Client: We are discussing an 88-residue minibinder against a putative toxin from an Ideonella toxin-antitoxin system, a member of the PIN family. What are the two sequences?

Consultant: The target sequence is: MPRIVLDTNVVLDGWVFGNPAWAPIGEALAAQQLQWVVCPSMLDELRFVLGRPQPARFEAARLAALADTERWQQAWMVAAPEPESVPRLRCSDRSDQQFIDLALAQRARWLISRDKALLKLARRATLHGVCITTPERWPGLAAPAPLPDTAPSA
The starting binder is: MTKKELIKALKKFKKLQKKLKKLEKKGDKASKEEKIAKEAEYYSKIVVLASKFEKFMNKEMPNNARQFFNSGNHLEVAAELLKQIEKL

This is the structural model for those sequences.
Amino acid sequence: MPRIVLDTNVVLDGWVFGNPAWAPIGEALAAQQLQWVVCPSMLDELRFVLGRPQPARFEAARLAALADTERWQQAWMVAAPEPESVPRLRCSDRSDQQFIDLALAQRARWLISRDKALLKLARRATLHGVCITTPERWPGLAAPAPLPDTAPSA
Amino acid sequence: MTKKELIKALKKFKKLQKKLKKLEKKGDKASKEEKIAKEAEYYSKIVVLASKFEKFMNKEMPNNARQFFNSGNHLEVAAELLKQIEKL
């Protein structure tokens, strides 16, 4: 089962703010076809952001996501330790370094983000088997890996 | 967080705030789906940036953080932080 790392704003994008680009990823998670890998720092950031009030039209979704975070932690999320503090691929935006560090440490198939500093690492991350892309460009579970020699598992 | 990182993040807040105001002014000219997707992108980025500043201020300046972030108004937080940076 492939592993995915999600930038916090990608998750909020779908859960709270209703971006339709989230739907393919959310459906694959709900079908248990992806493992959403999360370290303690990322979970803490998600819970912290979900605890902040938002404009009224988003409040029902925010409160539902906050209530669902514990359920998702048990059903959808795979807990992982904090990655090592020495970066294998350096991100120019220090606040997003944790996502690429975790993706490499956990051998994630995908890292989903809109952060240009992370997206600049895409070619180098491919050498480690990690595809960095946006939610709009996520090719789905059936798409072949970008690596030159990715043998079929069957 | 460094002063250089703070300035960069506040400039990003200002850009996102302006983009959101422009999107709200367009009304029905953009498709409903495009407006929903753009609003979601801008709000999610604002909320994550605000959370990073709040965590920093809770740790380094807890009284100021309580004043700034108890309102739940991320757009006001971004505007106020820009004013503070401009005074420095």
């Amino acid at each position: 089962m492939p592993r995915i790392v999600l930038d916090t704003n990608v998750v909020l994008d779908g859960w709270v703010f209703g971006n339709p680009a989230w739907a393919p990823i959310g459906e694959a998670l709900a079908a248990q076809q992806l493992q959403w890998v999360v370290c303690p720092s990322m979970l803490d950031e998600l819970r912290f952001v979900l605890g902040r009030p938002q404009p009224a039209r988003f409040e029902a979704a925010r409160l539902a996501a906050l209530a669902d975070t514990e359920r998702w932690q048990q059903a959808w999320m795979v807990a992982a330790p904090e990655p090592e503090s020495v970066p294998r691929l350096r991100c120019s935006d220090r606040s997003d370094q944790q996502f690429i560090d975790l993706a490499l440490a956990q051998r994630a198939r995908w890292l989903i983000s809109r952060d240009k500093a992370l997206l600049k690492l895409a070619r180098r991350a491919t050498l480690h088997g990690v595809c960095i892309t946006t939610p709009e460009r996520w090719p789905g579970l059936a798409a072949p890996a970008p690596l030159p020699d990715t043998a079929p598992s069957a | 967080m460094t002063k250089k990182e703070l300035i960069k993040a506040l400039k990003k807040f200002k850009k996102l705030q302006k983009k959101l105001k422009k999107l709200e002014k367009k009304g029905d000219k953009a498709s409903k789906e495009e407006k929903i997707a753009k609003e979601a992108e801008y709000y999610s980025k604002i909320v994550v940036l605000a959370s990073k500043f709040e965590k920093f201020m809770n740790k380094e300046m807890p009284n100021n953080a309580r004043q700034f972030f108890n309102s739940g108004n991320h757009l006001e937080v971004a505007a106020e932080l820009l004013k503070q940076i401009e005074k420095l």

Client: What does the site look like?

Consultant: PIN-family toxins are typically nucleases that cut RNA. The modelled site mixes three kinds of surface on the target: a greasy part with L12, F17, F48, V49 and F58; acidic residues D13, E45, D96 and E136; and basic residues R52, R57 and R114. The binder meets it mostly with its second helix, roughly residues 36 to 55. Both the structures and the verdicts on binding are computed, resting on how a structure prediction model judged each interface; nothing here is measured.

Client: The first variant carries A37H, A40T and V48S, all on helix 2. What do the old residues touch, and what happens?

Consultant: A37 only grazes the target's N19 and P20, A40 sits against its F17 and N19, and V48 lies on its T8 and N9. The triple change is expected to reduce affinity sharply, so the starting sequence remains the working design. The model finds no clear placement for this variant, so there are no new contacts to read. A plausible factor is that serine gives up valine's greasy surface at 48, but the three mutations can't be separated.

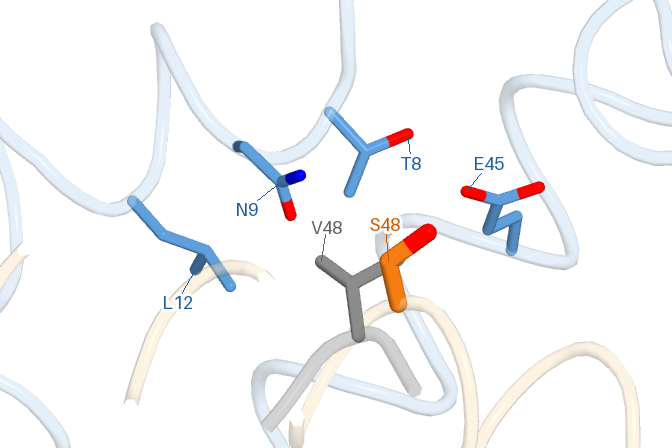
V48S beside target residues T8, N9, L12 and E45, with the old side chain in gray, the new one in orange and the target in blue. Throughout, dashed lines are the polar contacts of just the one model drawn; the text follows the consensus of the predictions, so the two can differ.

Client: Next, V47L with V48A. V47 packs against the target's F17 and V49, and V48 against T8 and N9. Is one larger and one smaller side chain a fair trade?

Consultant: Computed binding goes down by a large margin, and the working design is unchanged. L47 keeps F17 and V49 and adds the target's L12 and Q54, while A48 keeps N9 but loses T8. The binder's F69 also gains contact with the target's R52. Alanine's smaller size probably explains the lost T8 contact, though more contacts at 47 clearly don't guarantee a better prediction.

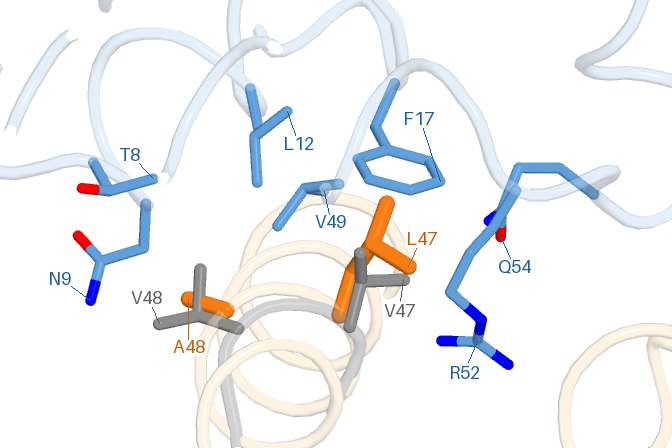
V47L and V48A with target residues T8, N9, L12, F17, V49, R52 and Q54.

Client: The third variant has Y43K, K45V and K52E. What are those residues doing beforehand?

Consultant: Y43 lies across the target's F17, P55 and F58. K45 has slight contact with N9 and R114. K52 hydrogen-bonds to the target's S95 and forms a salt bridge with its D96.

Client: And with all three changed?

Consultant: The modelled interface deteriorates badly, to the point that the binder has no clear position, and the mutations are dropped. K52E puts a negative charge where a positive one faced an acidic residue, which likely contributes. Replacing an aromatic ring with lysine at 43 may too.

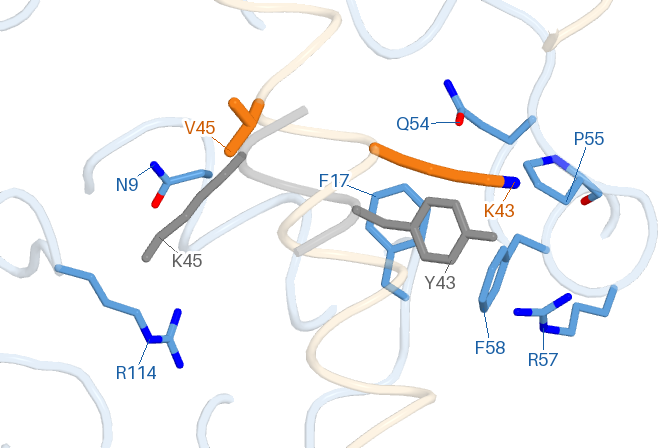
Y43K and K45V, with the variant laid onto the earlier design's pose, near target residues N9, F17, Q54, P55, R57, F58 and R114.

Client: Then E41G, paired with G72A. E41 packs on the target's R114, and G72, in a loop, has slight contact with R52 and P53. What is the effect?

Consultant: This pair is expected to hurt severely, and the working design stays as it was. Again the model gives no dependable placement. Glycine has no side chain to offer R114, a likely part of the loss, but the loop mutation came along with it and its share is unknown.

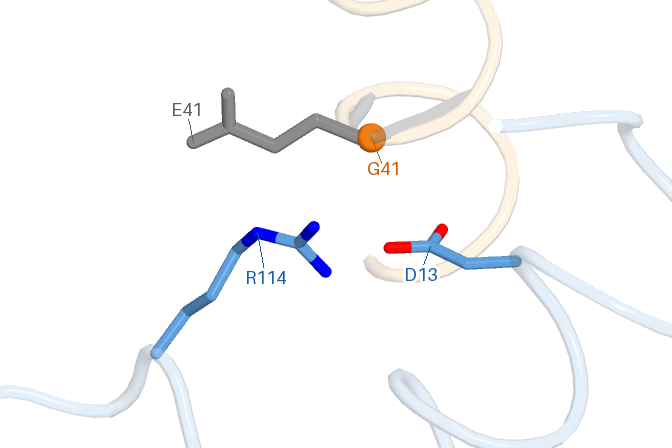
E41G near target residues D13 and R114.

Client: What about A40V with G72L? A40 sits on the target's F17 and N19, and G72 is the same lightly touching loop residue.

Consultant: A large drop in affinity is predicted, so neither mutation is kept. The binder's position is once more unresolved. Valine is bulkier than alanine, and the space beside F17 and N19 may be too tight for it; leucine at 72 could equally be to blame.

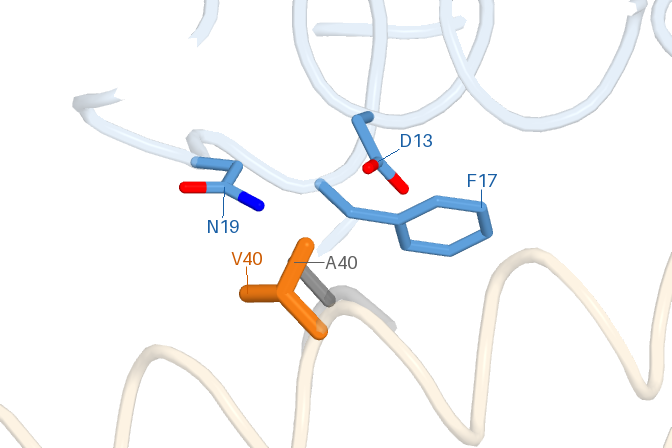
A40V near target residues D13, F17 and N19.

Client: Next come Y43A, S44T and V48I. Y43 covers the target's F17, P55 and F58; V48 touches T8 and N9. What does S44 do?

Consultant: Its side chain hydrogen-bonds to the backbone of the target's N9, and it nestles among N9, L12, D13 and F17.

Client: Does the variant hold up?

Consultant: It is expected to reduce affinity, plainly though not as drastically as the earlier variants, and the working design stands. A43 keeps only F17. T44 still touches N9, L12 and F17 but loses the hydrogen bond and D13. I48 trades T8 for L12. The salt bridge between the binder's E5 and the target's R94 also disappears. The likeliest reason is the loss of tyrosine's broad aromatic surface, though the threonine may share the blame.

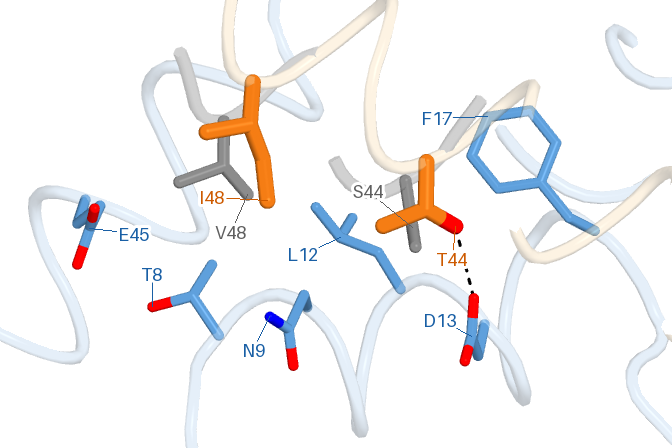
S44T and V48I near target residues T8, N9, L12, D13, F17 and E45.

Client: Now E41Q with K52R. E41 packs on the target's R114, while K52 bonds to S95 and pairs with D96. Both changes look conservative. Do they matter?

Consultant: They do: the modelled interface improves, and this pair becomes the new working design. R52 keeps S95 and D96 and adds a salt bridge with the target's E45. Q41 still packs on R114 and now hydrogen-bonds to E136, while its backbone bonds to D13. Elsewhere, the binder's S31 gains a hydrogen bond to the target's R57, whereas E5 loses R94 and Y43 loses P55. An arginine serving two acidic residues is a reasonable explanation, but the two mutations arrived together.

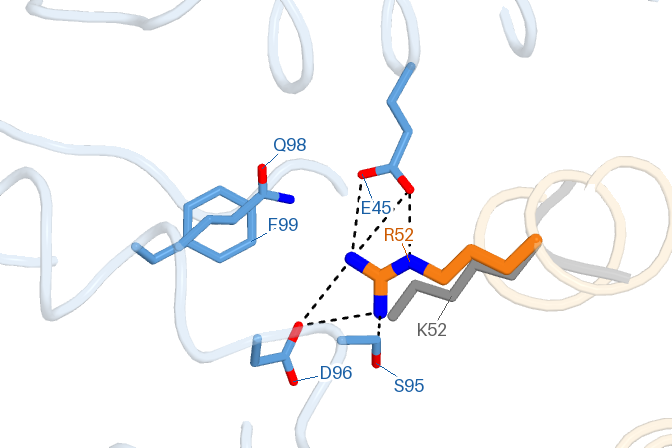
K52R near target residues E45, S95, D96, Q98 and F99.

Client: From that new working design, the next variant has R52M and E54Q. R52 pairs with the target's E45 and D96 and bonds to S95; the binder's E54 packs on F48 and pairs with the target's own R52. What follows?

Consultant: Computed binding falls steeply, and the variant is set aside. M52 retains only its packing on S95, and Q54 only F48. Y43 regains P55, but S31 loses its bond to R57. Both mutations remove a charge that had an opposite partner on the target, which probably accounts for much of the damage.

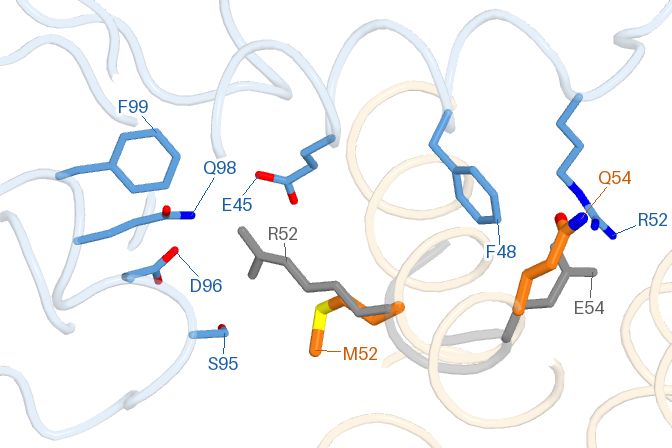
R52M and E54Q near target residues E45, F48, R52, S95, D96, Q98 and F99.

Client: Another variant revisits 52: R52D, with S31T and I36L. S31, on helix 1, hydrogen-bonds to the target's R57, and I36 barely reaches G18. What is predicted?

Consultant: Affinity is expected to drop heavily; the working design doesn't move. D52 now sits near the target's E45 with the same negative charge, a likely source of repulsion. T31 and L36 have no steady contact with the target. Three gains fail to compensate: binder E5 with R94, binder K12 with D93, and Y43 with P55.

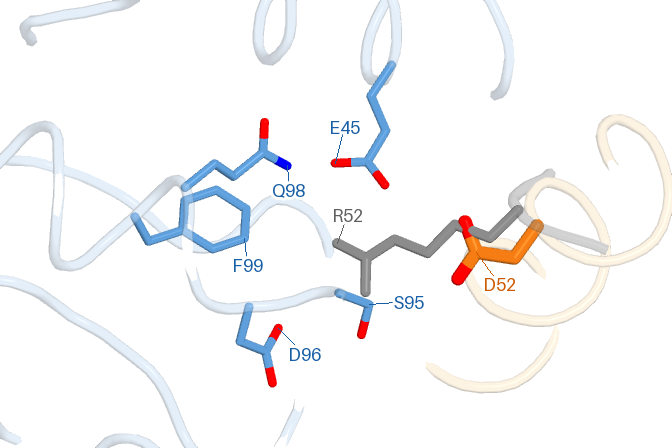
R52D near target residues E45, S95, D96, Q98 and F99.

Client: Then A40V returns, this time with S44G. A40 rests on the target's F17 and N19. Is S44 still placed as before?

Consultant: Yes, with an added hydrogen bond to D13 alongside the one to N9's backbone and its packing on N9, L12, D13 and F17.

Client: So how does the pair fare?

Consultant: It is expected to hurt greatly, and the model can't place the binder with any certainty. Nothing is carried forward. Glycine lacks the hydroxyl that made those hydrogen bonds, which probably matters, with valine's extra bulk at 40 a possible second problem.

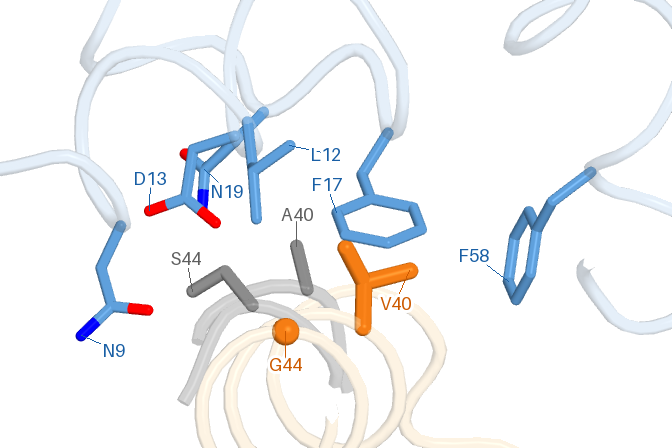
S44G and A40V near target residues N9, L12, D13, F17, N19 and F58.

Client: A40K and V47Y come next. A40 touches F17 and N19 on the target, and V47 touches F17 and V49. Could longer side chains reach more?

Consultant: They do reach more, yet a large loss of affinity is predicted, and the working design is retained. K40 hydrogen-bonds to the backbone of F17 and G18 and packs on F17, G18 and N19. Y47 touches F17, Q54 and P55 but gives up V49. K12 pairs with the target's D93, S51 reaches V49, and S31 loses R57. These contacts don't explain the size of the drop.

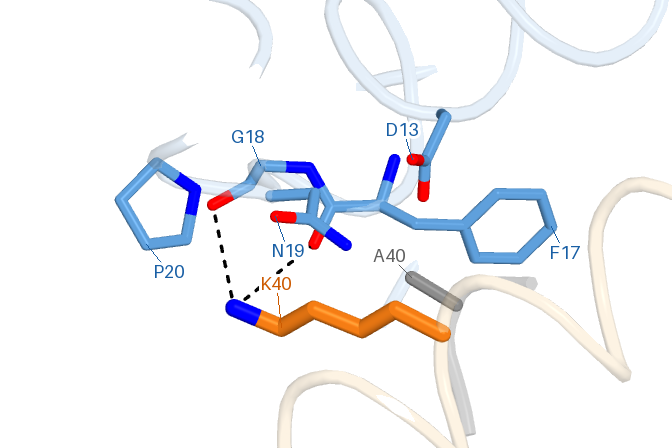
A40K near target residues D13, F17, G18, N19 and P20.

Client: The next variant combines K8M, V47A and S51V. K8, on helix 1, has no steady contact; V47 packs on the target's F17 and V49; S51 packs on F48. What changes?

Consultant: This one is expected to enhance affinity, and it takes over as the working design. A47 keeps F17 but lets go of V49, which V51 picks up while holding F48. M8 still touches nothing, and E54 no longer packs on F48. A greasy valine suits that greasy patch better than serine, a likely reason, though no variant tests it alone.

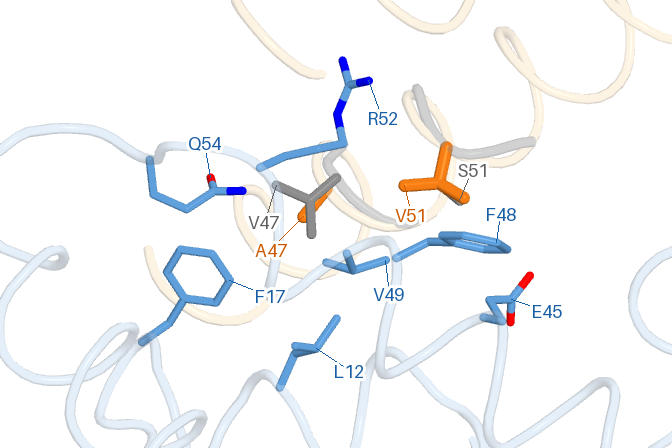
V47A and S51V near target residues L12, F17, E45, F48, V49, R52 and Q54.

Client: Now E5D, K35F and I36K, mostly away from the interface. E5 and K35 have no steady contact, and I36 only brushes the target's G18. Is that harmless?

Consultant: No, the prediction is a severe loss, so the working design is kept. D5 comes slightly into contact with the target's R94, while F35 and K36 touch nothing steadily. There are even gains: K12 with D93, Y43 with P55 and K45 with N9. The contacts leave the result unexplained.

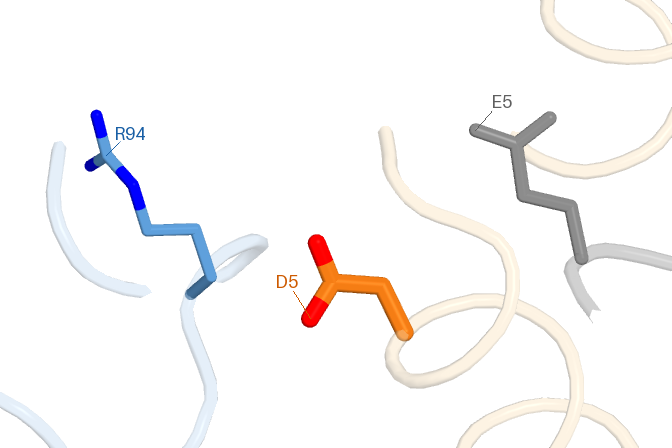
E5D near target residue R94, with the old binder laid onto the new pose.

Client: What of Q41R with S44G? Q41 packs on the target's R114 and hydrogen-bonds to E136, and S44 has its bonds to N9's backbone and D13.

Consultant: Computed binding goes down, clearly but less than in the worst cases, and both mutations are left out. R41 forms a salt bridge with E136 but also sits close to R114, which carries the same positive charge. G44 has only faint contact with N9, L12, D13 and F17, and the backbone of A37 gains a hydrogen bond to N19. The lost serine bonds are a likely cause, perhaps along with the crowding of charge at 41.

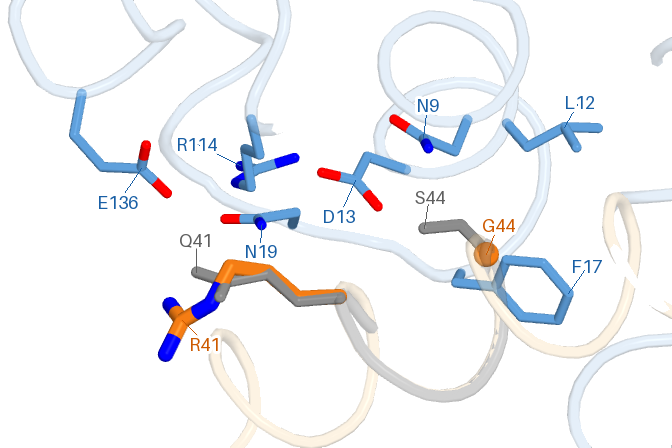
Q41R and S44G near target residues N9, L12, D13, F17, N19, R114 and E136.

Client: And I36K with N70R? I36 grazes the target's G18, and N70, on helix 3, has no steady contact.

Consultant: The predicted affinity is about the same, so the working design stays. Neither K36 nor R70 makes a steady contact, which fits a neutral result.

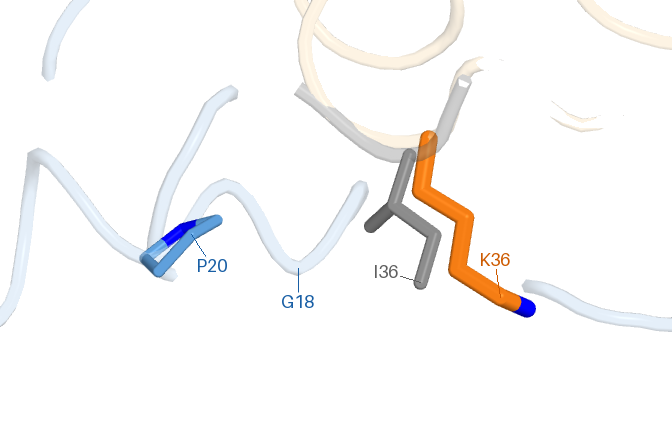
I36K near target residues G18 and P20.

Client: Which design ends up best?

Consultant: The one carrying K8M, E41Q, V47A, S51V and K52R, which is predicted to bind far better than the start, with a confidently modelled interface. Whether it really binds is unknown.
The final sequence is: MTKKELIMALKKFKKLQKKLKKLEKKGDKASKEEKIAKEAQYYSKIAVLAVRFEKFMNKEMPNNARQFFNSGNHLEVAAELLKQIEKL

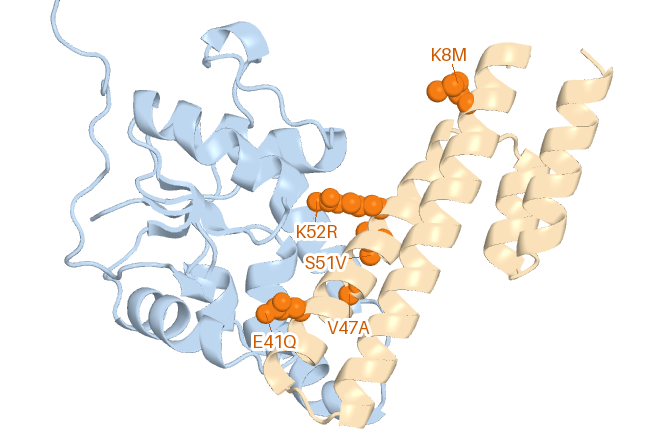
The whole final complex, with the target in pale blue, the binder in pale orange and the side chains that differ from the start as orange spheres.

Client: What, then, does this target want from a binder?

Consultant: The predictions favor a second helix that matches each part of the site. Position 52 wants a positive charge facing E45 and D96: arginine is in the best design, and every variant with an acidic or uncharged residue there fares far worse, albeit always alongside other mutations. Position 44 favors serine, small and able to hydrogen-bond near N9 and D13; threonine and glycine appear only in losing variants.

Client: And the greasy part?

Consultant: Keep tyrosine at 43 against F17 and F58, and valine at 48 against T8 and N9. Keep alanine at 40, since valine, threonine and lysine all come with large losses. At 47, alanine does well in company with valine at 51, which covers F48 and V49, whereas leucine and tyrosine at 47 sit in losing variants. At 41, glutamine suits a spot between basic R114 and acidic E136.

Client: What should be avoided?

Consultant: Acidic residues at 52, bulk at 40, and counting contacts as if more were always better. Because the mutations were tested in groups, these remain leanings rather than proven rules for single positions.